# Reading a minibinder interface on a Paenibacillus STAS/SEC14 protein

The target was a STAS/SEC14 domain-containing protein from Paenibacillus, and the sequence used may represent just one domain of it.

Target sequence: MILFDSKHGEVAWDEELKAVIIEWKGFAYGEEFQLIMLKGIEWIKKMKSNRLLMDARKGSAIKPDDQEWIARHFVQRAYGNGLRHFAMVLPQSMIAKLSLDRAVNQLGVLPYQLVNFSDMKEARHWVAETPAVAKAN

The starting design was a 69-residue minibinder that faced the target with two helices.

Starting sequence: MTELEELYIRYEIEAIALYKLTEAPFNIKNAPGISGEIRELAKRLSNEYWEQFVRANERYERRKEELER

Modelled complex:
């Protein structure tokens, strides 16, 4: 079920996985990037899910300001909305990988689980095996 | 190497260089103990380099579309 769609990315609900799926379609930054991220965790809350699968295979560089925004605002909002298990399917682009690495290095200790995958099938399998609810801390 | 593959690799190398140029001024604007004046200049420089990255991406996408018909 498609929940939000733009030229930069799509947010969908996967009923079999009971997970919100974000698919990046290409380059996005600033307001458009943040909107898609926020839509993802809005639906985590609305669907009462704790599972996010992010397909970043077609993604591009993350603007440094957006990396700071992720660290300062997104992480705590995501956790507060119920996110506990976050699967990231890594981008194929070299610049996207470099910027993602920079973004992750700024995060420190996360209140939810973040695991990277090179393959959608592995990411989906992992998400399916996650606990329904995990305690914070 | 195909023309499309060469275009992509040239873009990626340019993109990485431009992205790295944003890092130093971005880090400076967030550093403790610098003057507000230096902080504002660093913020502007980081944005200027980011704008160059955006333009490089736009040129790549336009050329890619042309090659893909």
């Amino acid at each position: 079920m498609i929940l939000f769609d733009s030229k930069h990315g799509e947010v969908a609900w996967d009923e079999e996985l009971k997970a919100v799926i974000i698919e990046w379609k290409g380059f996005a930054y600033g307001e458009e990037f943040q909107l898609i991220m926020l839509k993802g965790i809005e639906w985590i809350k609305k669907m009462k899910s704790n599972r996010l699968l992010m397909d970043a295979r077609k993604g591009s560089a993350i603007k440094p300001d957006d990396q700071e925004w992720i660290a300062r605002h997104f992480v705590q909002r995501a956790y507060g909305n119920g996110l506990r298990h976050f699967a990231m399917v890594l981008p194929q682009s070299m610049i996207a990988k470099l910027s993602l690495d920079r973004a992750v290095n700024q995060l420190g200790v996360l209140p939810y689980q973040l695991v990277n995958f090179s393959d959608m099938k592995e990411a989906r399998h992992w998400v399916a095996e996650t606990p329904a609810v995990a305690k914070a801390n | 190497m195909t023309e499309l593959e060469e275009l992509y690799i040239r873009y990626e190398i340019e993109a990485i260089a431009l992205y790295k140029l944003t890092e130093a001024p971005f880090n400076i604007k967030n550093a403790p103990g610098i003057s507000g004046e230096i902080r504002e200049l660093a913020k502007r420089l980081s944005n200027e380099y980011w704008e160059q990255f955006v333009r490089a991406n736009e040129r790549y996408e336009r050329r890619k579309e042309e090659l893909e018909r």

The target's site combined loop residues (Phe27, Tyr29, Ser60 to Lys63, Gln92 and Ser93) with helical ones (Pro64, Asp65, Gln67, Glu68, Met94, Ile95, Leu98, Ser99 and Arg102).

Every structure and outcome here was computed, and none was tested at the bench. Each mutant was built from the incumbent, the best design up to that point, and its substitutions were carried forward only if it displaced that design.

## 1. Lys29→Glu

Lys29, on the binder's first helix, only grazed the target's Asp65 and Glu68. Following Lys29→Glu, the binder was predicted to bind much less tightly than the incumbent. Glu29 found no lasting partner, and binder Phe26 lost contact with target Glu68. Placing a carboxylate near an acidic patch probably caused repulsion.

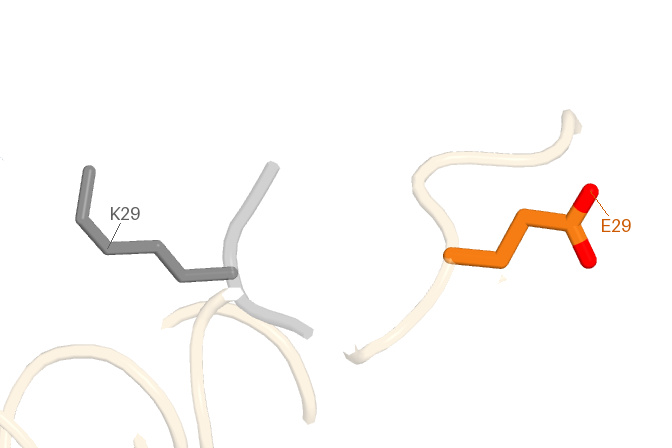
Lys29→Glu, with the old binder laid onto the new pose, the old side chain gray and the new one orange; target residues, blue in close-ups, are too distant to appear here. Each close-up shows one of several predicted models, with close polar atoms joined by dashes; the text counts only contacts that most of the models share.

## 2. Glu23→Pro

Glu23, also on the first helix, rested against target Arg102. The predicted effect of Glu23→Pro on binding was a reduction. Proline still touched Arg102, but binder Phe26 lost target Asp65. Proline lacks both a negative charge and the backbone NH a helix needs, and either could have mattered.

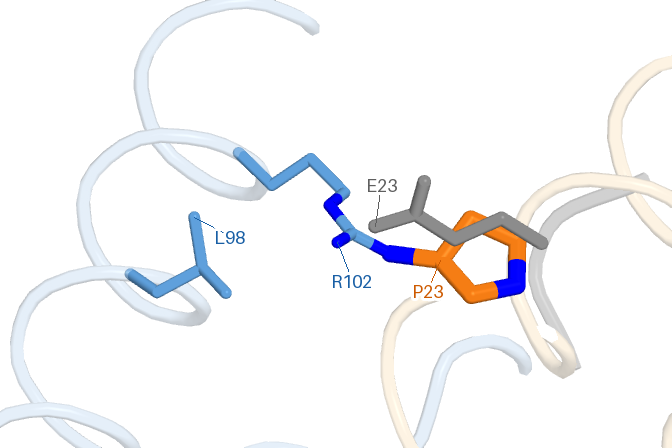
Glu23→Pro beside target Leu98 and Arg102.

## 3. Ala15→Ile and Tyr19→Arg

On the first helix, Ala15 touched target Ile95. Tyr19 lay against the target's Ala61, Pro64, Ile95, Leu98 and Ser99, and hydrogen-bonded to its Gln67 and Ile62 backbone. Once both substitutions were introduced, the design became a far weaker binder in the model. No reliable bound arrangement emerged. Isoleucine may have crowded Ile95, or arginine may have brought charge into a largely nonpolar pocket.

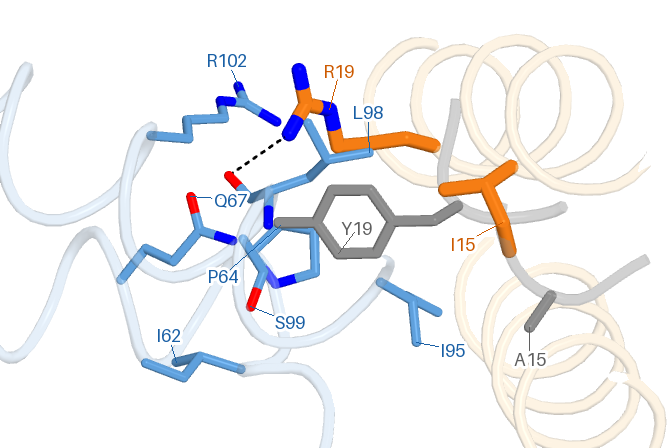
Tyr19→Arg and Ala15→Ile among target Ile62, Pro64, Gln67, Ile95, Leu98, Ser99 and Arg102.

## 4. Phe26→Lys and Trp50→Asp

Phe26 covered the target's Pro64, Asp65 and Glu68, while Trp50, on the second helix, lay across its Phe27, Tyr29, Lys63 and Pro64. Relative to the incumbent, this pair made a much poorer predicted binder. Lys26 formed a salt bridge with target Asp65, and Asp50 formed one with target Lys63 but also sat near the like-charged Asp65. Binder Tyr19 lost its contacts with target Ala61 and Ile62. The ion pairs apparently could not replace the surface buried by the aromatic rings.

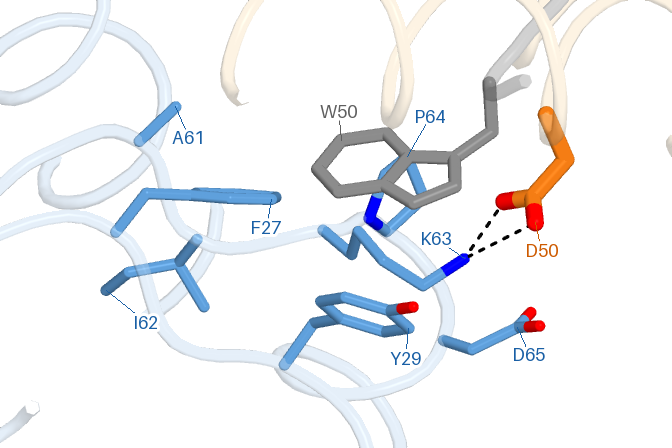
Trp50→Asp among target Phe27, Tyr29, Lys63, Pro64 and Asp65.

## 5. Glu12→Arg

Glu12, on the first helix, touched target Met94 and hydrogen-bonded to the target's Ser93 and the backbone of Met94 and Ile95. With Glu12→Arg, the binder was expected to hold the target far less tightly. Arginine kept only the nonpolar contact with Met94. These target residues begin a helix, where exposed backbone NH groups welcome a carboxylate, so glutamate probably supplied a cap that arginine could not.

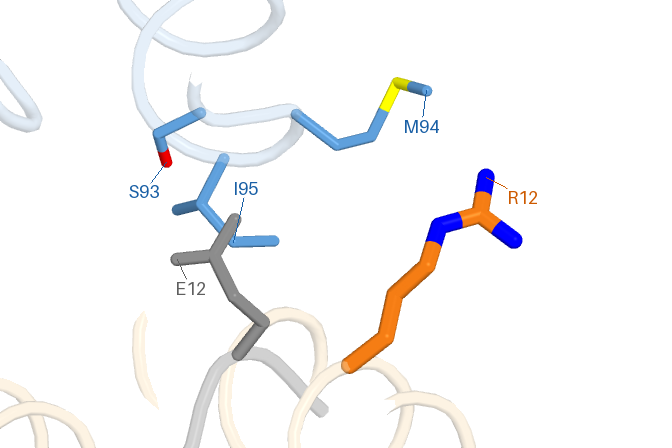
Glu12→Arg beside target Ser93, Met94 and Ile95.

## 6. Tyr19→Leu and Trp50→Asp

Tyr19 filled the space between target Pro64 and Ile95, and Trp50 spanned the target's Phe27, Tyr29, Lys63 and Pro64. Judged against the incumbent, the computed effect on binding was a large reduction. The model could not place the binder with confidence. Removing a large ring from each helix probably left too little packing, although this mutant could not apportion the loss.

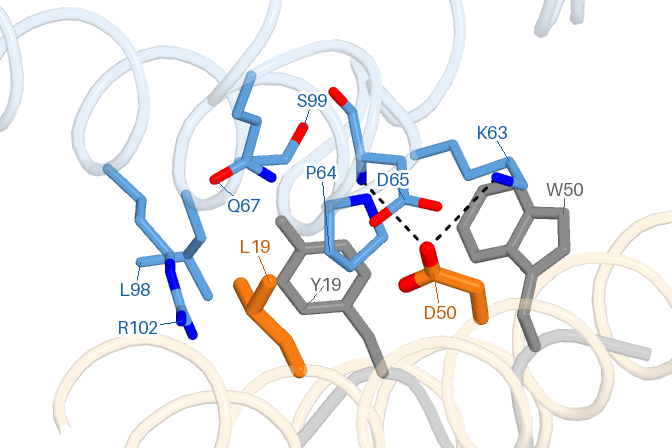
Tyr19→Leu and Trp50→Asp near target Lys63, Pro64, Asp65, Gln67, Leu98, Ser99 and Arg102.

## 7. Tyr19→Phe and Asn30→Lys

Besides packing its ring, Tyr19 hydrogen-bonded to target Gln67 and the Ile62 backbone. Asn30, further along the first helix, just brushed target Glu68. With both substitutions in place, the design became a tighter predicted binder and the new incumbent.

Phe19 gave up the hydrogen bonds but stayed against the target's Ala61, Pro64, Ile95 and Ser99, while Lys30 formed a salt bridge with target Glu68. The gain could have come from that charge pairing, from no longer burying a hydroxyl, or from both.

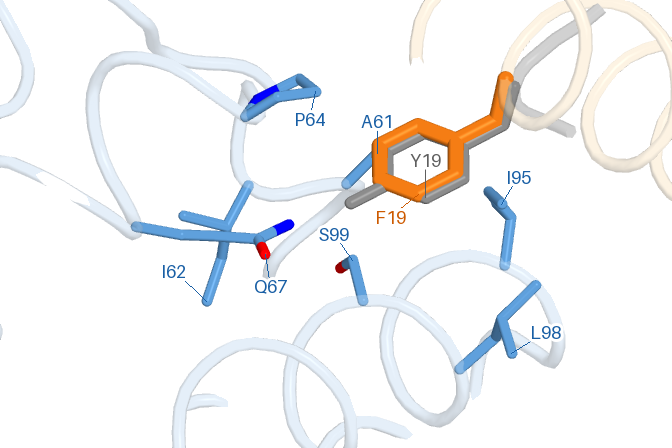
Tyr19→Phe among target Ala61, Ile62, Pro64, Gln67, Ile95, Leu98 and Ser99.

## 8. Glu12→Tyr

In the new incumbent, Glu12 still hydrogen-bonded to the target's Ser93 and the backbone of Met94 and Ile95. Glu12→Tyr made the design a much poorer binder in the prediction. Tyrosine leaned on Met94 and Ile95 without those bonds; binder Ala15 lost target Ile95, and binder Phe19 lost target Pro64. Nonpolar bulk seemed no substitute for the cap.

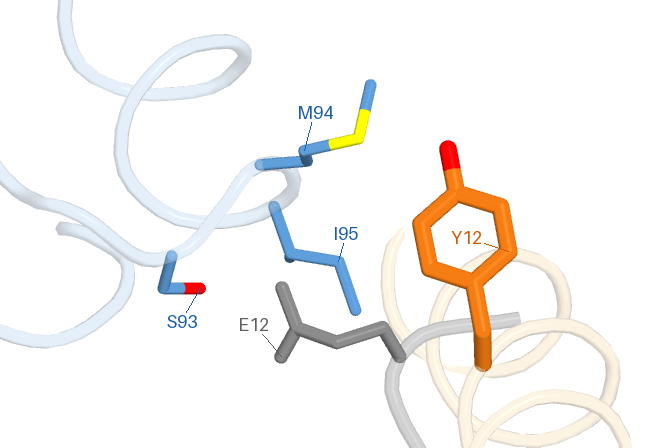
Glu12→Tyr beside target Ser93, Met94 and Ile95.

## 9. Glu12→His and Val54→Ile

Glu12 capped the target helix at Met94, and Val54, on the second helix, touched target Phe27 and Tyr29. Following these substitutions, the binder was predicted to bind far less tightly. Its position on the target became uncertain. Losing the carboxylate was a plausible cause, given the other mutants at position 12, but the contribution of Ile54 remained unknown.

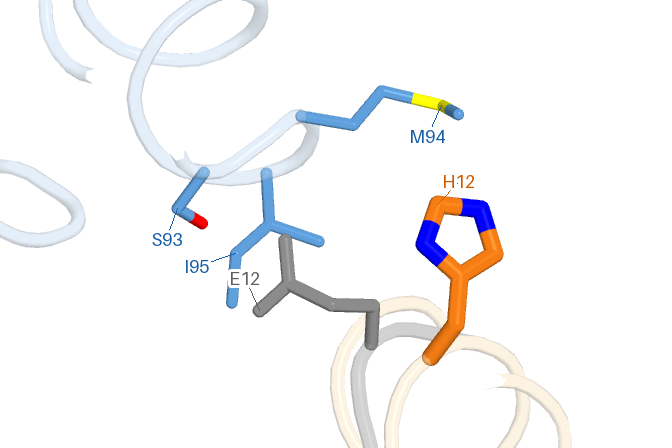
Glu12→His beside target Ser93, Met94 and Ile95.

## 10. Lys20→Val and Asn57→Val

Lys20, on the first helix, scarcely reached target Leu98 and Arg102; Asn57, on the second, rested on target Phe27. The predicted effect on binding was roughly neutral, and the incumbent stayed. Val20 made no persistent contact, while Val57 kept the one with Phe27. Both positions seemed peripheral enough to tolerate a small nonpolar side chain.

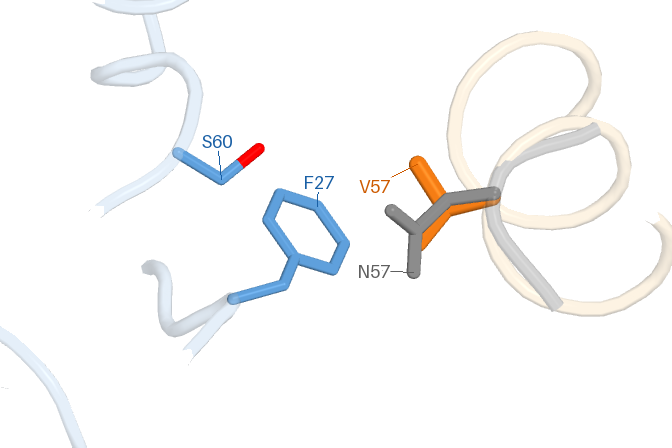
Asn57→Val near target Phe27 and Ser60.

## 11. Lys29→Arg and Trp50→Met

Binder Lys29 now formed a salt bridge with target Asp65, and Trp50 still covered the target's Phe27, Tyr29, Lys63 and Pro64. Once both were replaced, the design became a much weaker binder by prediction. The model settled on no trustworthy complex. Since arginine preserved the charge, exchanging a broad, rigid indole for flexible methionine was the likelier cause, though it was not tested alone.

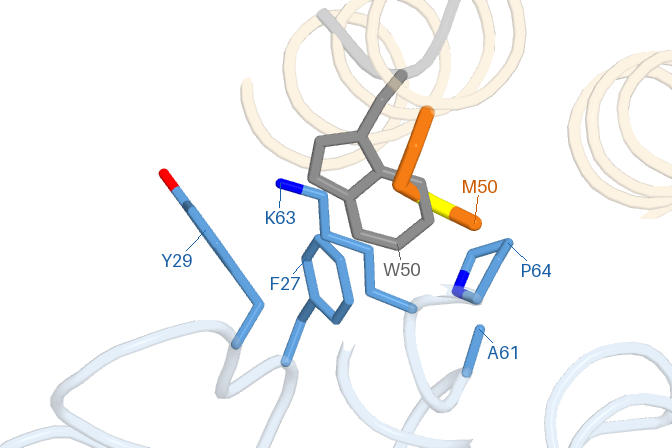
Trp50→Met among target Phe27, Tyr29, Ala61, Lys63 and Pro64.

## 12. Ala15→Ser and Glu23→Asp

Ala15 touched target Ile95, and Glu23 both lay against target Arg102 and formed a salt bridge with it. Relative to the incumbent, the pair gave a far poorer predicted binder. Asp23 kept the salt bridge, but Ser15 hardly met Ile95. Binder Phe19 and Thr22 lost target Pro64, and binder Glu12 lost its bond to target Ser93. A polar group beside Ile95 or a shorter reach to Arg102 may have shifted the helix; both new residues are also weaker helix formers.

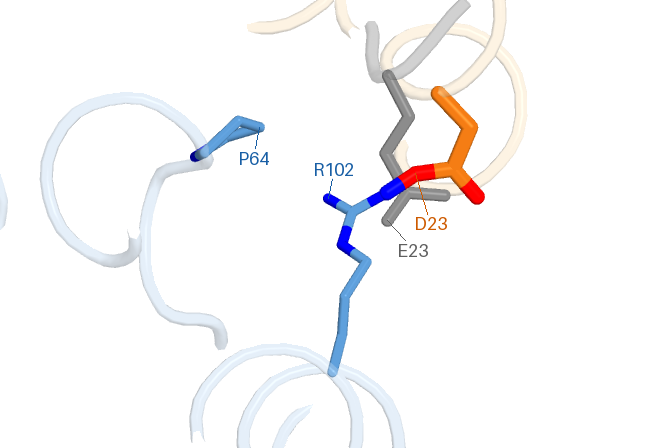
Glu23→Asp near target Pro64 and Arg102.

## 13. Glu12→Ser

Glu12 reached across to the target's Ser93 and the backbone of Met94 and Ile95. After Glu12→Ser, the binder was expected to bind much less tightly. Serine made only glancing contact with Met94. It can hydrogen-bond, but was presumably too short, and lacked the charge, to cap the helix from this position.

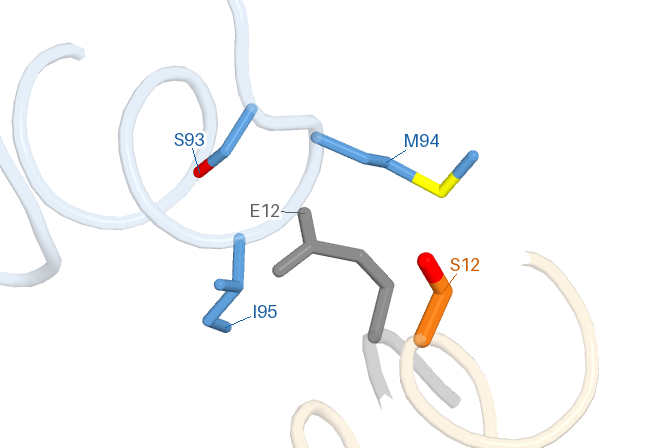
Glu12→Ser beside target Ser93, Met94 and Ile95.

## 14. Phe19→Leu

Phe19 nestled among the target's Ala61, Pro64, Ile95 and Ser99. The computed effect of Phe19→Leu on binding was a reduction. Of those partners, leucine retained only Ala61, and binder Glu12 lost its hydrogen bonds to target Ser93 and Ile95. Hydrophobicity alone seemed insufficient, with the smaller side chain underfilling the pocket.

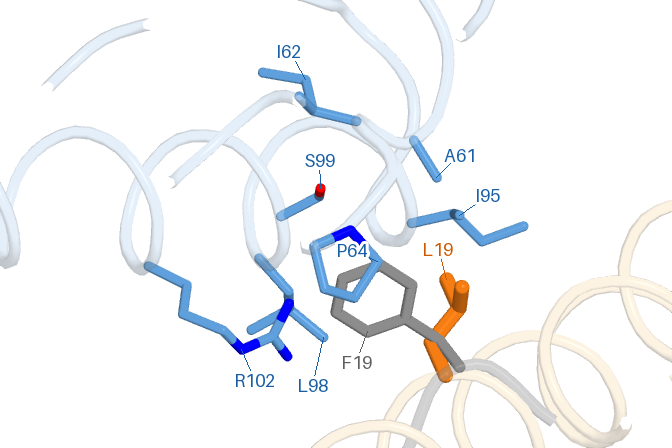
Phe19→Leu among target Ala61, Ile62, Pro64, Ile95, Leu98, Ser99 and Arg102.

## 15. Phe19→Gln

The Phe19 ring bridged the pocket, from target Ala61 and Pro64 to Ile95 and Ser99. Once Phe19→Gln was introduced, the design became a weaker predicted binder. Glutamine touched Ala61 and Ile95 but missed Pro64 and Ser99, although binder Asn27 gained a hydrogen bond to target Arg102. As with leucine, the missing ring probably left the pocket poorly filled.

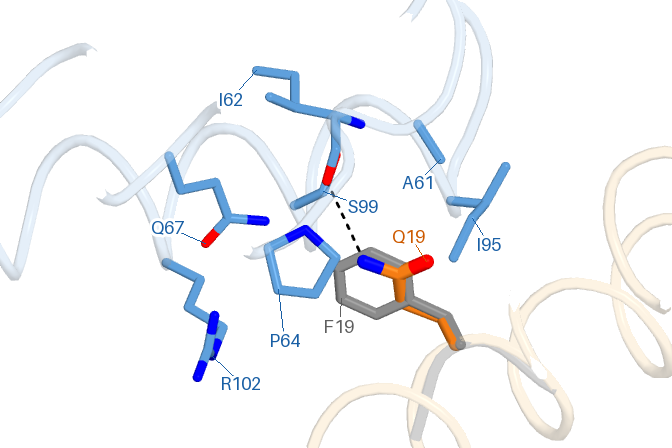
Phe19→Gln among target Ala61, Ile62, Pro64, Gln67, Ile95, Ser99 and Arg102.

## 16. Trp50→Asp

Trp50, lying across the target's Phe27, Tyr29, Lys63 and Pro64, was this time replaced on its own. Trp50→Asp made the design a far poorer binder in the model, with no dependable docked position. Aspartate presumably left that surface uncovered while adding charge near target Asp65. This substitution alone might therefore have explained the losses in mutants 4 and 6.

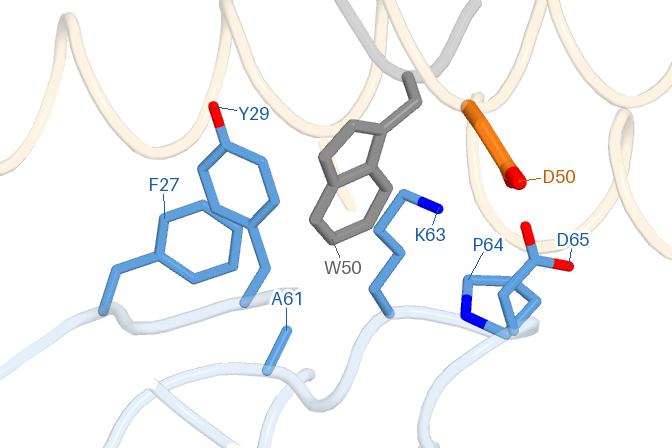
Trp50→Asp among target Phe27, Tyr29, Ala61, Lys63, Pro64 and Asp65.

## 17. Phe53→Leu

Phe53, on the second helix, contacted the target's Phe27, Ala61 and Ile95. Following Phe53→Leu, the binder was predicted to bind more tightly, and it became the incumbent.

Leu53 touched only Phe27. Binder Phe19 traded target Ala61 for Leu98 and Arg102, while binder Trp50 picked up Ala61. The smaller residue may have let the neighboring rings settle, but the contacts did not fully explain the gain: Trp50 had also reached Ala61 in several unfavorable mutants.

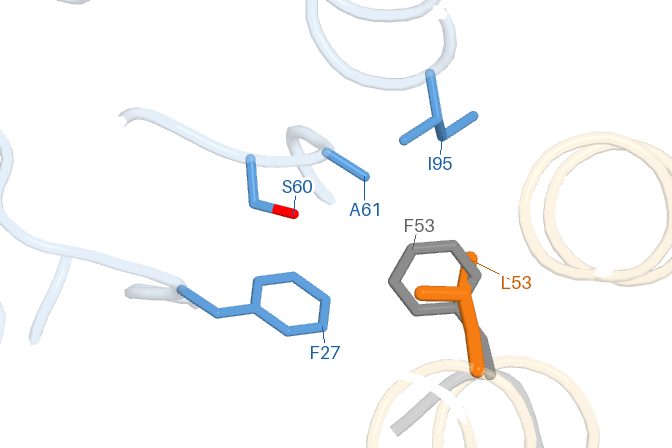
Phe53→Leu near target Phe27, Ser60, Ala61 and Ile95.

## 18. Lys43→Asp

Lys43, on the second helix, had no consistent contact with the target. The predicted effect of Lys43→Asp on binding was about neutral, so the incumbent was kept. Asp43 came near the like-charged target Asp65, and binder Thr22 lost target Pro64. The position was probably exposed enough for solvent to soften the repulsion.

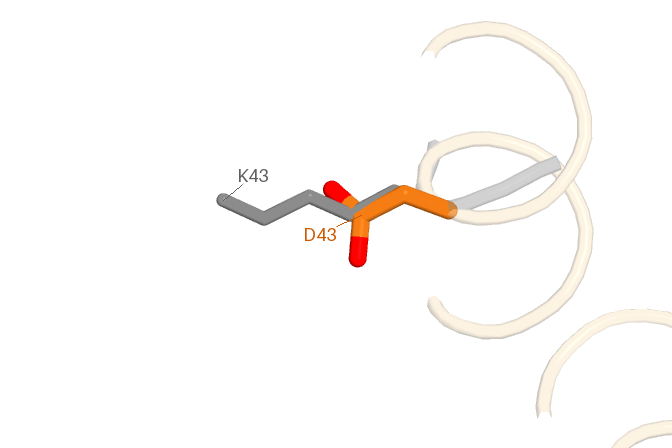
Lys43→Asp, with no target residue near enough to be drawn.

## The resulting design

The best design overall was mutant 17, carrying Tyr19→Phe, Asn30→Lys and Phe53→Leu. It was predicted to bind far better than the starting design, and its interface was modelled with confidence.

Final sequence: MTELEELYIRYEIEAIALFKLTEAPFNIKKAPGISGEIRELAKRLSNEYWEQLVRANERYERRKEELER

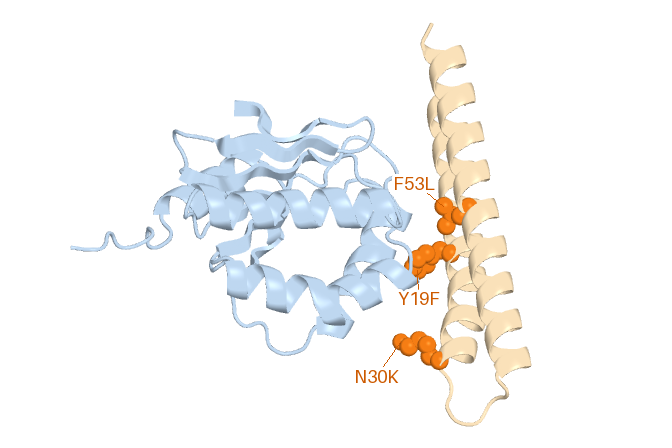
The whole final complex, with the target pale blue, the binder pale orange and the side chains that differ from the start as orange spheres.

## What this target wants from a binder

The predictions favored an interface built on binder positions 12, 19 and 50. Glutamate at 12 capped the target helix at Ser93, Met94 and Ile95, a role that arginine, tyrosine and serine did not fill. Position 19 called for an aromatic ring between target Pro64 and Ile95, with phenylalanine preferred to leucine or glutamine. Tryptophan at 50 provided broad cover over target Phe27, Tyr29 and Ala61 to Pro64. Nearby, leucine was favored over phenylalanine at 53, so more bulk was not always better.

Around this core, the favored design matched charges, with binder Lys29 and Lys30 facing target Asp65 and Glu68, and binder Glu23 facing target Arg102. It also kept Ala15 against target Ile95 and Phe26 against target Pro64, though neither was varied alone. Binder positions 20, 43 and 57 tolerated the substitutions tried. The predictions argued against an acid at 29, proline at 23, any loss of the Glu12 cap, and trading the rings at 19 or 50 for smaller or charged side chains.